Student: How does a nanobody grip a site on prolyl aminopeptidase where greasy helical surfaces lie among charged side chains and exposed loop backbone?

The target is: MAEVVTRDGVVEYTFVEGDVSLAPLVFVHGGTGSVATWNRFPRLLAARTGRRALLFSRLGNGFSSPLKAPRTSRYVHEEGQERLPELLDLLGVQRPVVVGHSDGGSMALLYASVRPVEAVVALGPHLYCEESTVRGVRAARTSFDAGGAFAKRVALVHANPRLVVQGWSDVWLSPEFGDWSIEGDVEVEAPVLLIQGDQDEYGSLRQLDAAERVLRGPVRREVIEGGGHYQHMAEEPERLVEIIGAFLAEHADSHAAGKAQV

The starting nanobody is: QVQLVQSGGGLVQAGGSLRLSCAASVRNFSRYDMGWYRQAPGKQRELVADILTDGTTNYADSGKGRFTISRDNAKNTVYLQMNRLKPEDTAVYYCHAFHVLELFSLAWGQGTQVTVSS

Structure prediction before any mutation:
Amino acid sequence: MAEVVTRDGVVEYTFVEGDVSLAPLVFVHGGTGSVATWNRFPRLLAARTGRRALLFSRLGNGFSSPLKAPRTSRYVHEEGQERLPELLDLLGVQRPVVVGHSDGGSMALLYASVRPVEAVVALGPHLYCEESTVRGVRAARTSFDAGGAFAKRVALVHANPRLVVQGWSDVWLSPEFGDWSIEGDVEVEAPVLLIQGDQDEYGSLRQLDAAERVLRGPVRREVIEGGGHYQHMAEEPERLVEIIGAFLAEHADSHAAGKAQV
Amino acid sequence: QVQLVQSGGGLVQAGGSLRLSCAASVRNFSRYDMGWYRQAPGKQRELVADILTDGTTNYADSGKGRFTISRDNAKNTVYLQMNRLKPEDTAVYYCHAFHVLELFSLAWGQGTQVTVSS
């Protein structure tokens, strides 16, 4: 596990090795996530695609520095359009494939709106706040506050578990955030793969409808029957790896096929 | 959407027993961690017991030795057997489905009142 000093604190990160001639994968975790919470999924995807992969914990999460101030209603924009660009510049990562989960998927779309990417893979992304999202966030906050195995796991993967859960949930549960949307701020021409479970407790498939209305480049939509919000870490992540691998191969082939020959 | 439907509560004399049930409307029930929690008036919701997908069980001290959590994966149901009930066990009991490894919470049940009279 390595560290890099950013303007607002120290970020923990690691690279999975791969072919340096390919655009690297960059994994952007969700609200309660960290490097650790991805489990096997990034290594499986890196192996399937041959790509290098960057995993990191956002400030305030994992073992990265705590935030100096509470998250605001702008935190998704701040992470996607200010902190992620700084991090990738410091690490020499250009034109990545950004793989984001939940609010990390929202951040991936916002990043791609201001910086070049090869593609975006959005796993259960949020385009706007809906009642199912608030309900899921409240259920997780209640679970953390009540103790038990859920709370114990959060404490194992974060230096500041209470700050992680409270900082994230305080924003989503605030009345101000009820009107939150990034639909007007997404300006992505790169290929986007949208993946969501049809039993996602944090958002309806209307999130993907919203994304499709505003995305301007190639878009593929994949709905996982019986899948929930965390399908990328499910017991059998291989299905997601195959879907993503095929998508990336198609768009790498499309880019190469555009070159004149003969 | 996951739904958890609870049954089995009610009024019981001190020293008595109750069995709480929670049926889940979800595919692959065996892949979810389940728990029982309770909330007394004016108190924060607290763990009673949980049972993980690998069979690991955990019990809060307040019910240890008196309460047993179990699950029937074929019926998508989790149970809480409560023996030697005390007036202090009076609370609304909630079942909860989550996935500890993936750090997400699926659902809470609607709650069932347990009242233990002296």

Tutor: It must cover nonpolar surface without stranding polar groups. All structures and binding effects here are predicted from modelled interfaces, not measured. Numbering is sequential along each chain, not by an antibody scheme. Mutations belong to the binder and the residues they contact to the target. Each round is compared with the baseline, the best design so far.

Student: The binder's Leu106, in CDR3, rests against the target's Glu201. Does L106E hold on more tightly?

Tutor: Seemingly not; its predicted grip loosens. The pose shifts, and Glu106 hydrogen-bonds to Ser143 and lies against Phe150. That bond may not repay the cost of putting a charge on nonpolar surface.

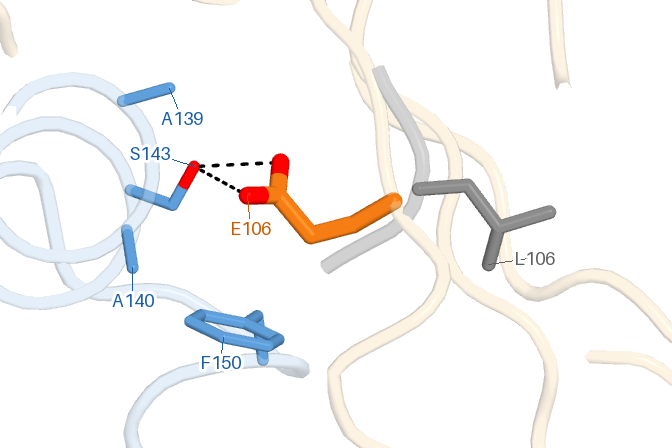
L106E near target Ser143 and Phe150, with the old binder overlaid on the new pose (old side chain gray, new orange, target blue). Dashes in these pictures mark polar contacts in a single prediction; the text follows the consensus of the predictions, so the two can differ.

Student: I only have budget for improvements. Does S105W qualify? Ser105, in CDR3, touches Ala140.

Tutor: It qualifies; predicted binding goes up, making this the baseline. Trp105 meets Glu201 and Gly228, the pose shifts, and the binder's Asp33 forms a salt bridge with the target's Arg153. The rearrangement may matter more than the ring itself.

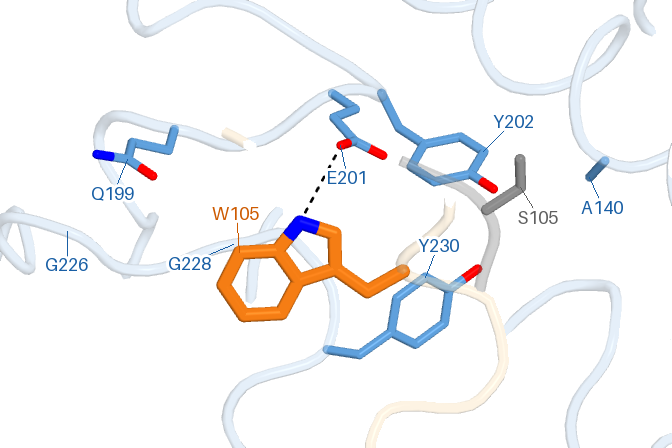
S105W with target Ala140, Glu201 and Gly228.

Student: Leu103, in CDR3, sits against Phe150, Arg153 and Val154. Does L103V make a better or worse binder?

Tutor: A far worse one, by prediction, with no reliable docking arrangement. Valine is shorter and branches near the backbone, so it probably cannot reach this helical patch.

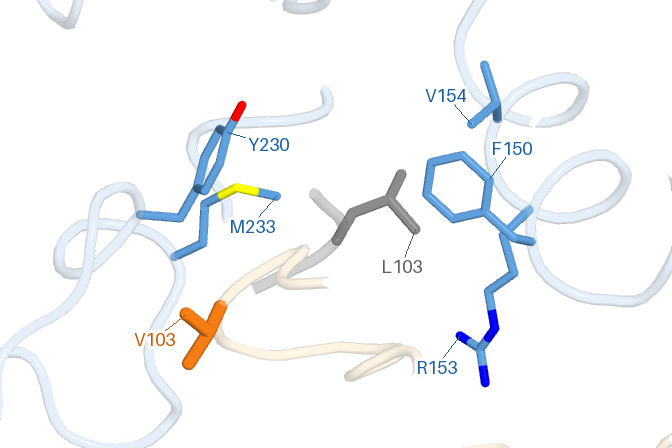
L103V overlaid on the earlier pose, near target Phe150, Arg153 and Val154.

Student: Val100, in CDR3, leans on Arg153. Should V100T count as a gain of binding?

Tutor: No, predicted binding is neutral, so valine stays. Thr100 touches Ala149 and its backbone hydrogen-bonds to Arg153, but the binder's Arg31 and Asp33 lose their salt bridges. These changes may cancel.

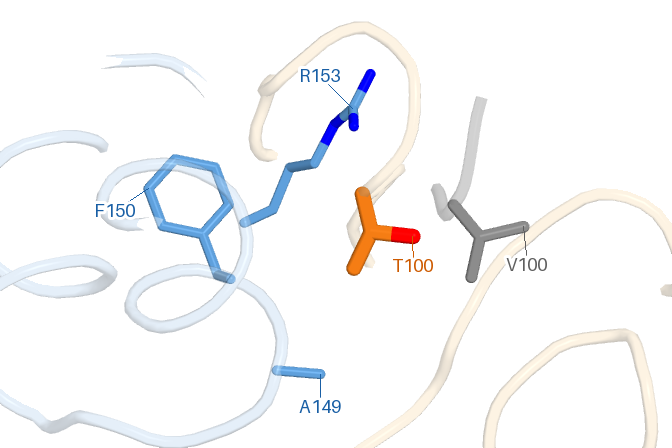
V100T with target Ala149 and Arg153.

Student: In CDR3, Phe98 covers Ala149, Phe150 and Arg153, while Trp105 meets Glu201 and Gly228. Does F98L/W105F gain or lose affinity?

Tutor: It loses predicted affinity. Leu98 keeps the same partners, while Phe105 retains only Glu201. The binder's Tyr37 and Asp50 also lose hydrogen bonds to the target's backbone, which may contribute. Neither mutation can be blamed alone.

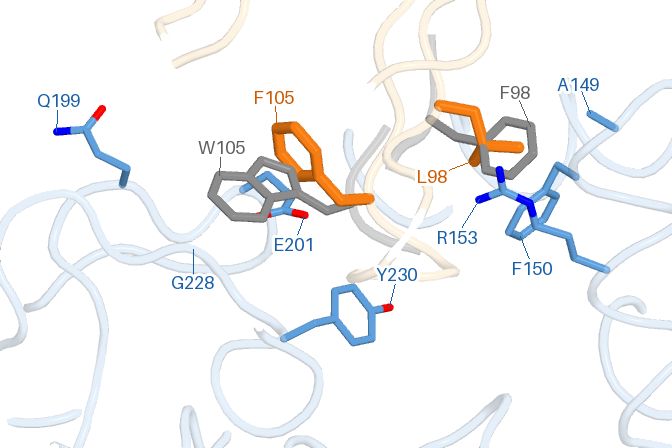
F98L/W105F with target Ala149, Phe150, Arg153 and Glu201.

Student: Leu106 now lies on Ala139, Ala140 and Phe150. Classify L106V as affinity-enhancing, affinity-reducing or neutral.

Tutor: Neutral in the model, so leucine remains. Val106 gives up Ala140 but keeps the others. Staying nonpolar seems more important here than exact size.

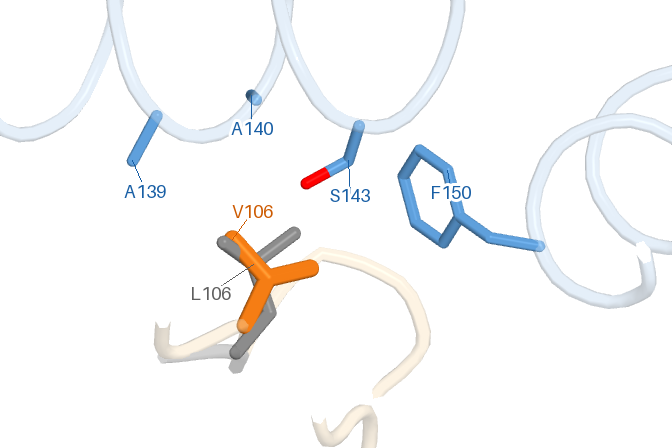
L106V with target Ala139, Ala140 and Phe150.

Student: His96, at the base of CDR3, hydrogen-bonds to Ser143 and touches Phe150. Does H96Y grip more tightly?

Tutor: Seemingly not; its predicted grip loosens greatly, and no dependable pose emerges. The longer tyrosine may crowd this spot and misplace the hydrogen-bonding group.

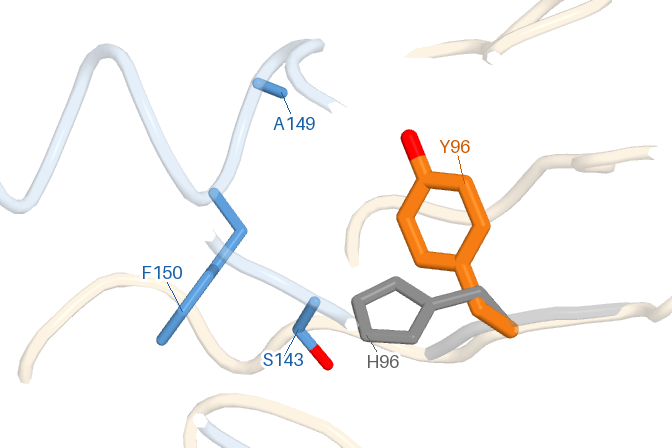
H96Y overlaid on the earlier pose, near target Ser143 and Phe150.

Student: Phe104, in CDR3, nestles among Thr32, Ala140, Phe150, Val154 and Tyr230, with its backbone bonded to Tyr202. Does F104D earn a place in my budget?

Tutor: It doesn't; predicted binding drops steeply. Asp104 hydrogen-bonds to Tyr230 and touches Tyr202, but abandons the rest. A small, charged group is probably a poor filling for this largely nonpolar pocket.

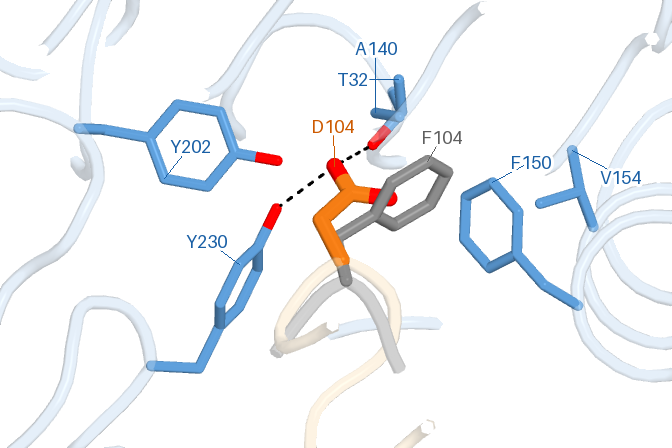
F104D with target Phe150, Tyr202 and Tyr230.

Student: L101I/F104L changes that same phenylalanine and CDR3's Leu101, which touches Glu235. A better or a worse binder?

Tutor: A much worse binder in the model. Ile101 keeps Glu235 and adds a backbone hydrogen bond to Asn39, but Leu104 holds only Thr32 and Tyr230. An underfilled pocket is plausible, though the pairing prevents a firm attribution.

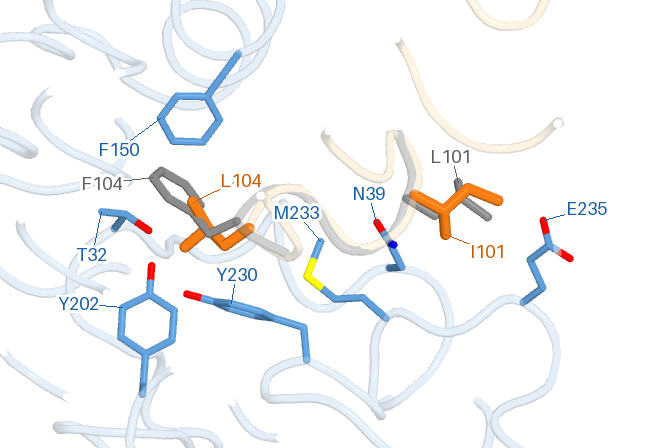
L101I/F104L with target Thr32, Asn39, Tyr230 and Glu235.

Student: Asp50, in CDR2, hydrogen-bonds to the backbone of Ala149. Is D50H a gain-of-binding variant?

Tutor: No, it is predicted to lose binding heavily, and it has no trustworthy pose. A carboxylate is a good acceptor for a backbone NH, and histidine probably cannot reproduce that geometry.

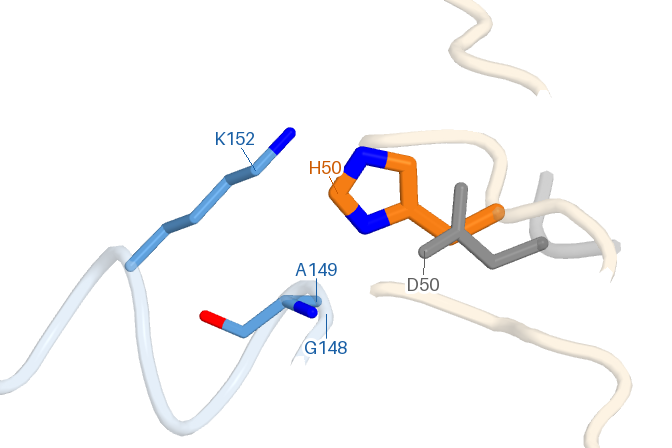
D50H with target Gly148, Ala149 and Lys152.

Student: D50A/E102Y replaces that aspartate along with CDR3's Glu102, which lies against Tyr230, Met233 and Ala234. Does affinity rise or fall?

Tutor: Predicted affinity falls sharply, again without a credible pose. Alanine's side chain cannot bond to Ala149, which could explain it, but the tyrosine's effect cannot be separated.

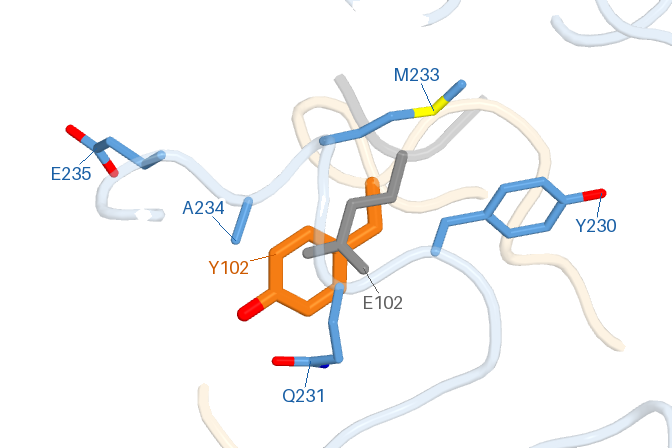
E102Y with target Tyr230, Met233 and Ala234.

Student: How would you classify E102Q/W105N? It alters the same glutamate and the tryptophan lying on Glu201 and Gly228.

Tutor: Affinity-enhancing by prediction, and it becomes the baseline. Gln102 hydrogen-bonds to Tyr230's backbone and keeps Met233, while Asn105 only grazes Glu201 and Tyr230. Removing negative charge near the target's Glu235 may help, though neither mutation is isolated. The tryptophan appears dispensable in this combination.

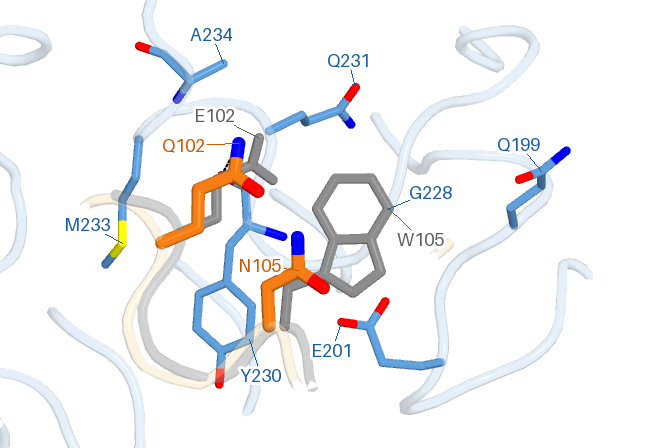
E102Q/W105N with target Glu201, Tyr230 and Met233.

Student: Phe104 now also reaches Trp168 in its pocket. Does F104V hold on more tightly?

Tutor: Seemingly not; the modelled grip is far looser. Val104 keeps much of the pocket and the backbone bond to Tyr202, but loses Val154 and Trp168. Touching the walls apparently cannot substitute for filling the space.

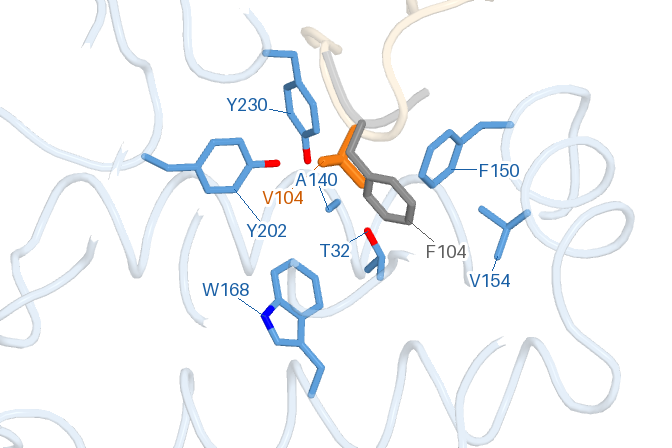
F104V with target Phe150, Val154, Trp168 and Tyr202.

Student: F104M puts a longer chain where that ring meets Phe150, Val154 and Trp168. Is it worth my budget?

Tutor: It isn't; predicted binding goes far down. The pose shifts and Met104 retains only Tyr230. Taken together, the replacements here suggest a need for a broad, rigid ring beyond mere greasiness.

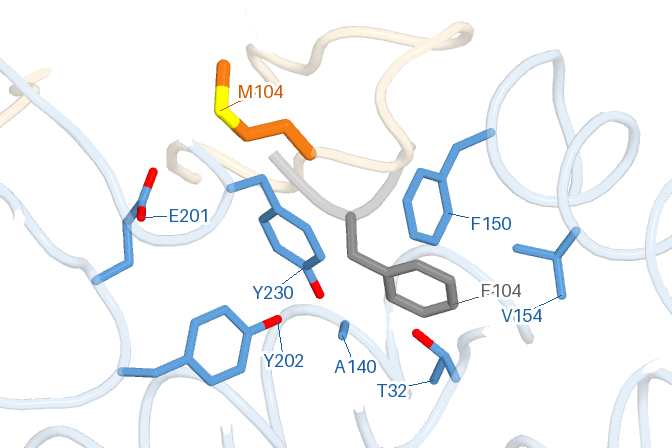
F104M with target Phe150, Val154 and Tyr230.

Student: Phe98 is the ring over Ala149, Phe150 and Arg153. Does F98A make the binder better or worse?

Tutor: Better, by prediction, and it is the new baseline. Ala98 touches only Phe150, while the binder's Asp33 settles against Ala149 and its Trp108 regains a hydrogen bond to Ser143. Removing the ring may let neighbours seat better. Leucine here came with another mutation, so it says little about size.

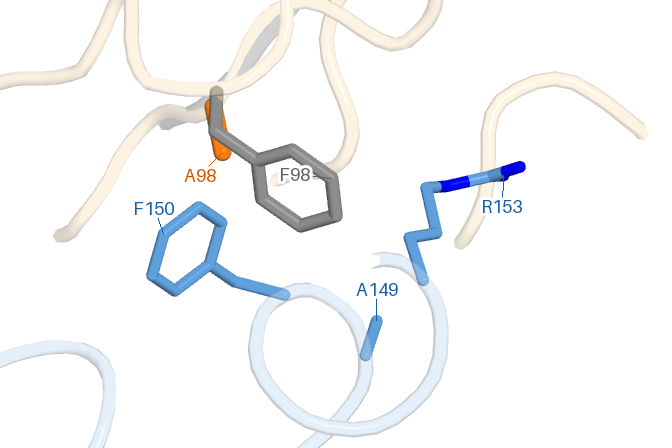
F98A with target Ala149, Phe150 and Arg153.

Student: Arg31, in CDR1, forms a salt bridge with Glu235, and Leu103 sits on Phe150, Arg153 and Val154. Should R31K/L103M count as a gain?

Tutor: No, modelled binding is neutral, and the baseline stands. Lys31 preserves the salt bridge, and Met103 trades Phe150 for Val157. The pair probably conserves what matters: positive charge and nonpolar reach.

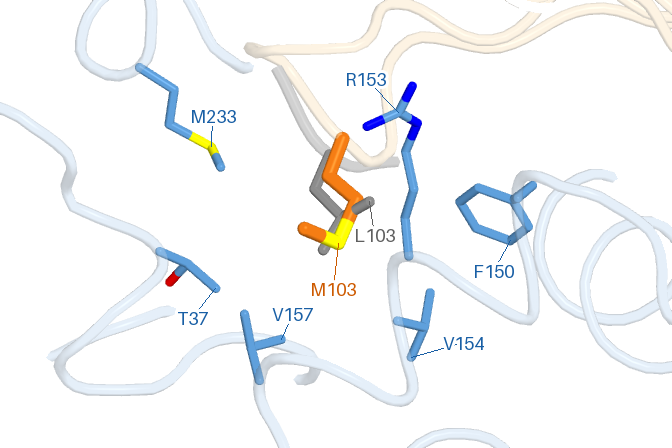
L103M with target Phe150, Arg153, Val154 and Val157.

Student: Thr53, in CDR2, just brushes Arg153. Does T53I gain or lose affinity?

Tutor: Neither; predicted affinity is essentially unchanged, so threonine stays. Ile53 also only skims Arg153, and is probably too peripheral to matter.

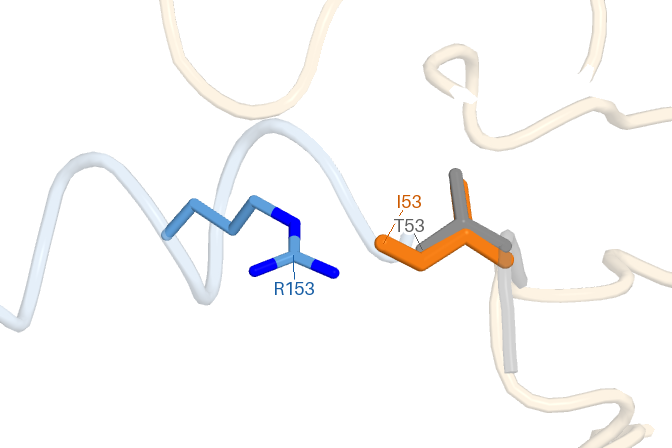
T53I with target Arg153.

Student: Which design comes out best overall?

Tutor: The one carrying F98A/E102Q/S105N relative to the start. It is predicted to bind far better, with a confidently modelled interface.

Its sequence is: QVQLVQSGGGLVQAGGSLRLSCAASVRNFSRYDMGWYRQAPGKQRELVADILTDGTTNYADSGKGRFTISRDNAKNTVYLQMNRLKPEDTAVYYCHAAHVLQLFNLAWGQGTQVTVSS

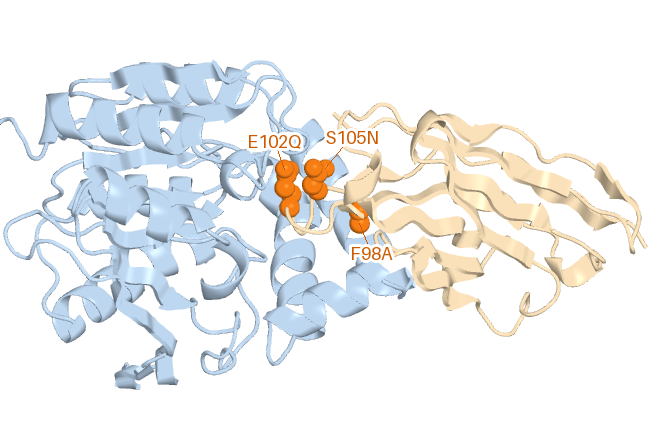
The final complex, with the target pale blue, the binder pale orange and side chains differing from the start as orange spheres.

Student: So what does this target want from a binder?

Tutor: The predictions favor a nonpolar CDR3 core: Phe104 filling the pocket by the target's Phe150, Val154 and Tyr230, a long hydrophobic side chain at 103, and leucine or valine at 106. Around it, they favor the binder's Asp50 bonding to the target's Ala149 backbone and His96 bonding to Ser143. Salt bridges from the binder's Arg31 and Asp33 and framework contacts from Tyr37 and Trp108 complete the modelled interface, though their importance is not isolated.

They also favor a small residue at 98 and, as a pair, neutral amides at 102 and 105. They argue against negative charge at 104 or 106, shortening 103, enlarging 96, replacing Asp50, or giving up the ring at 104.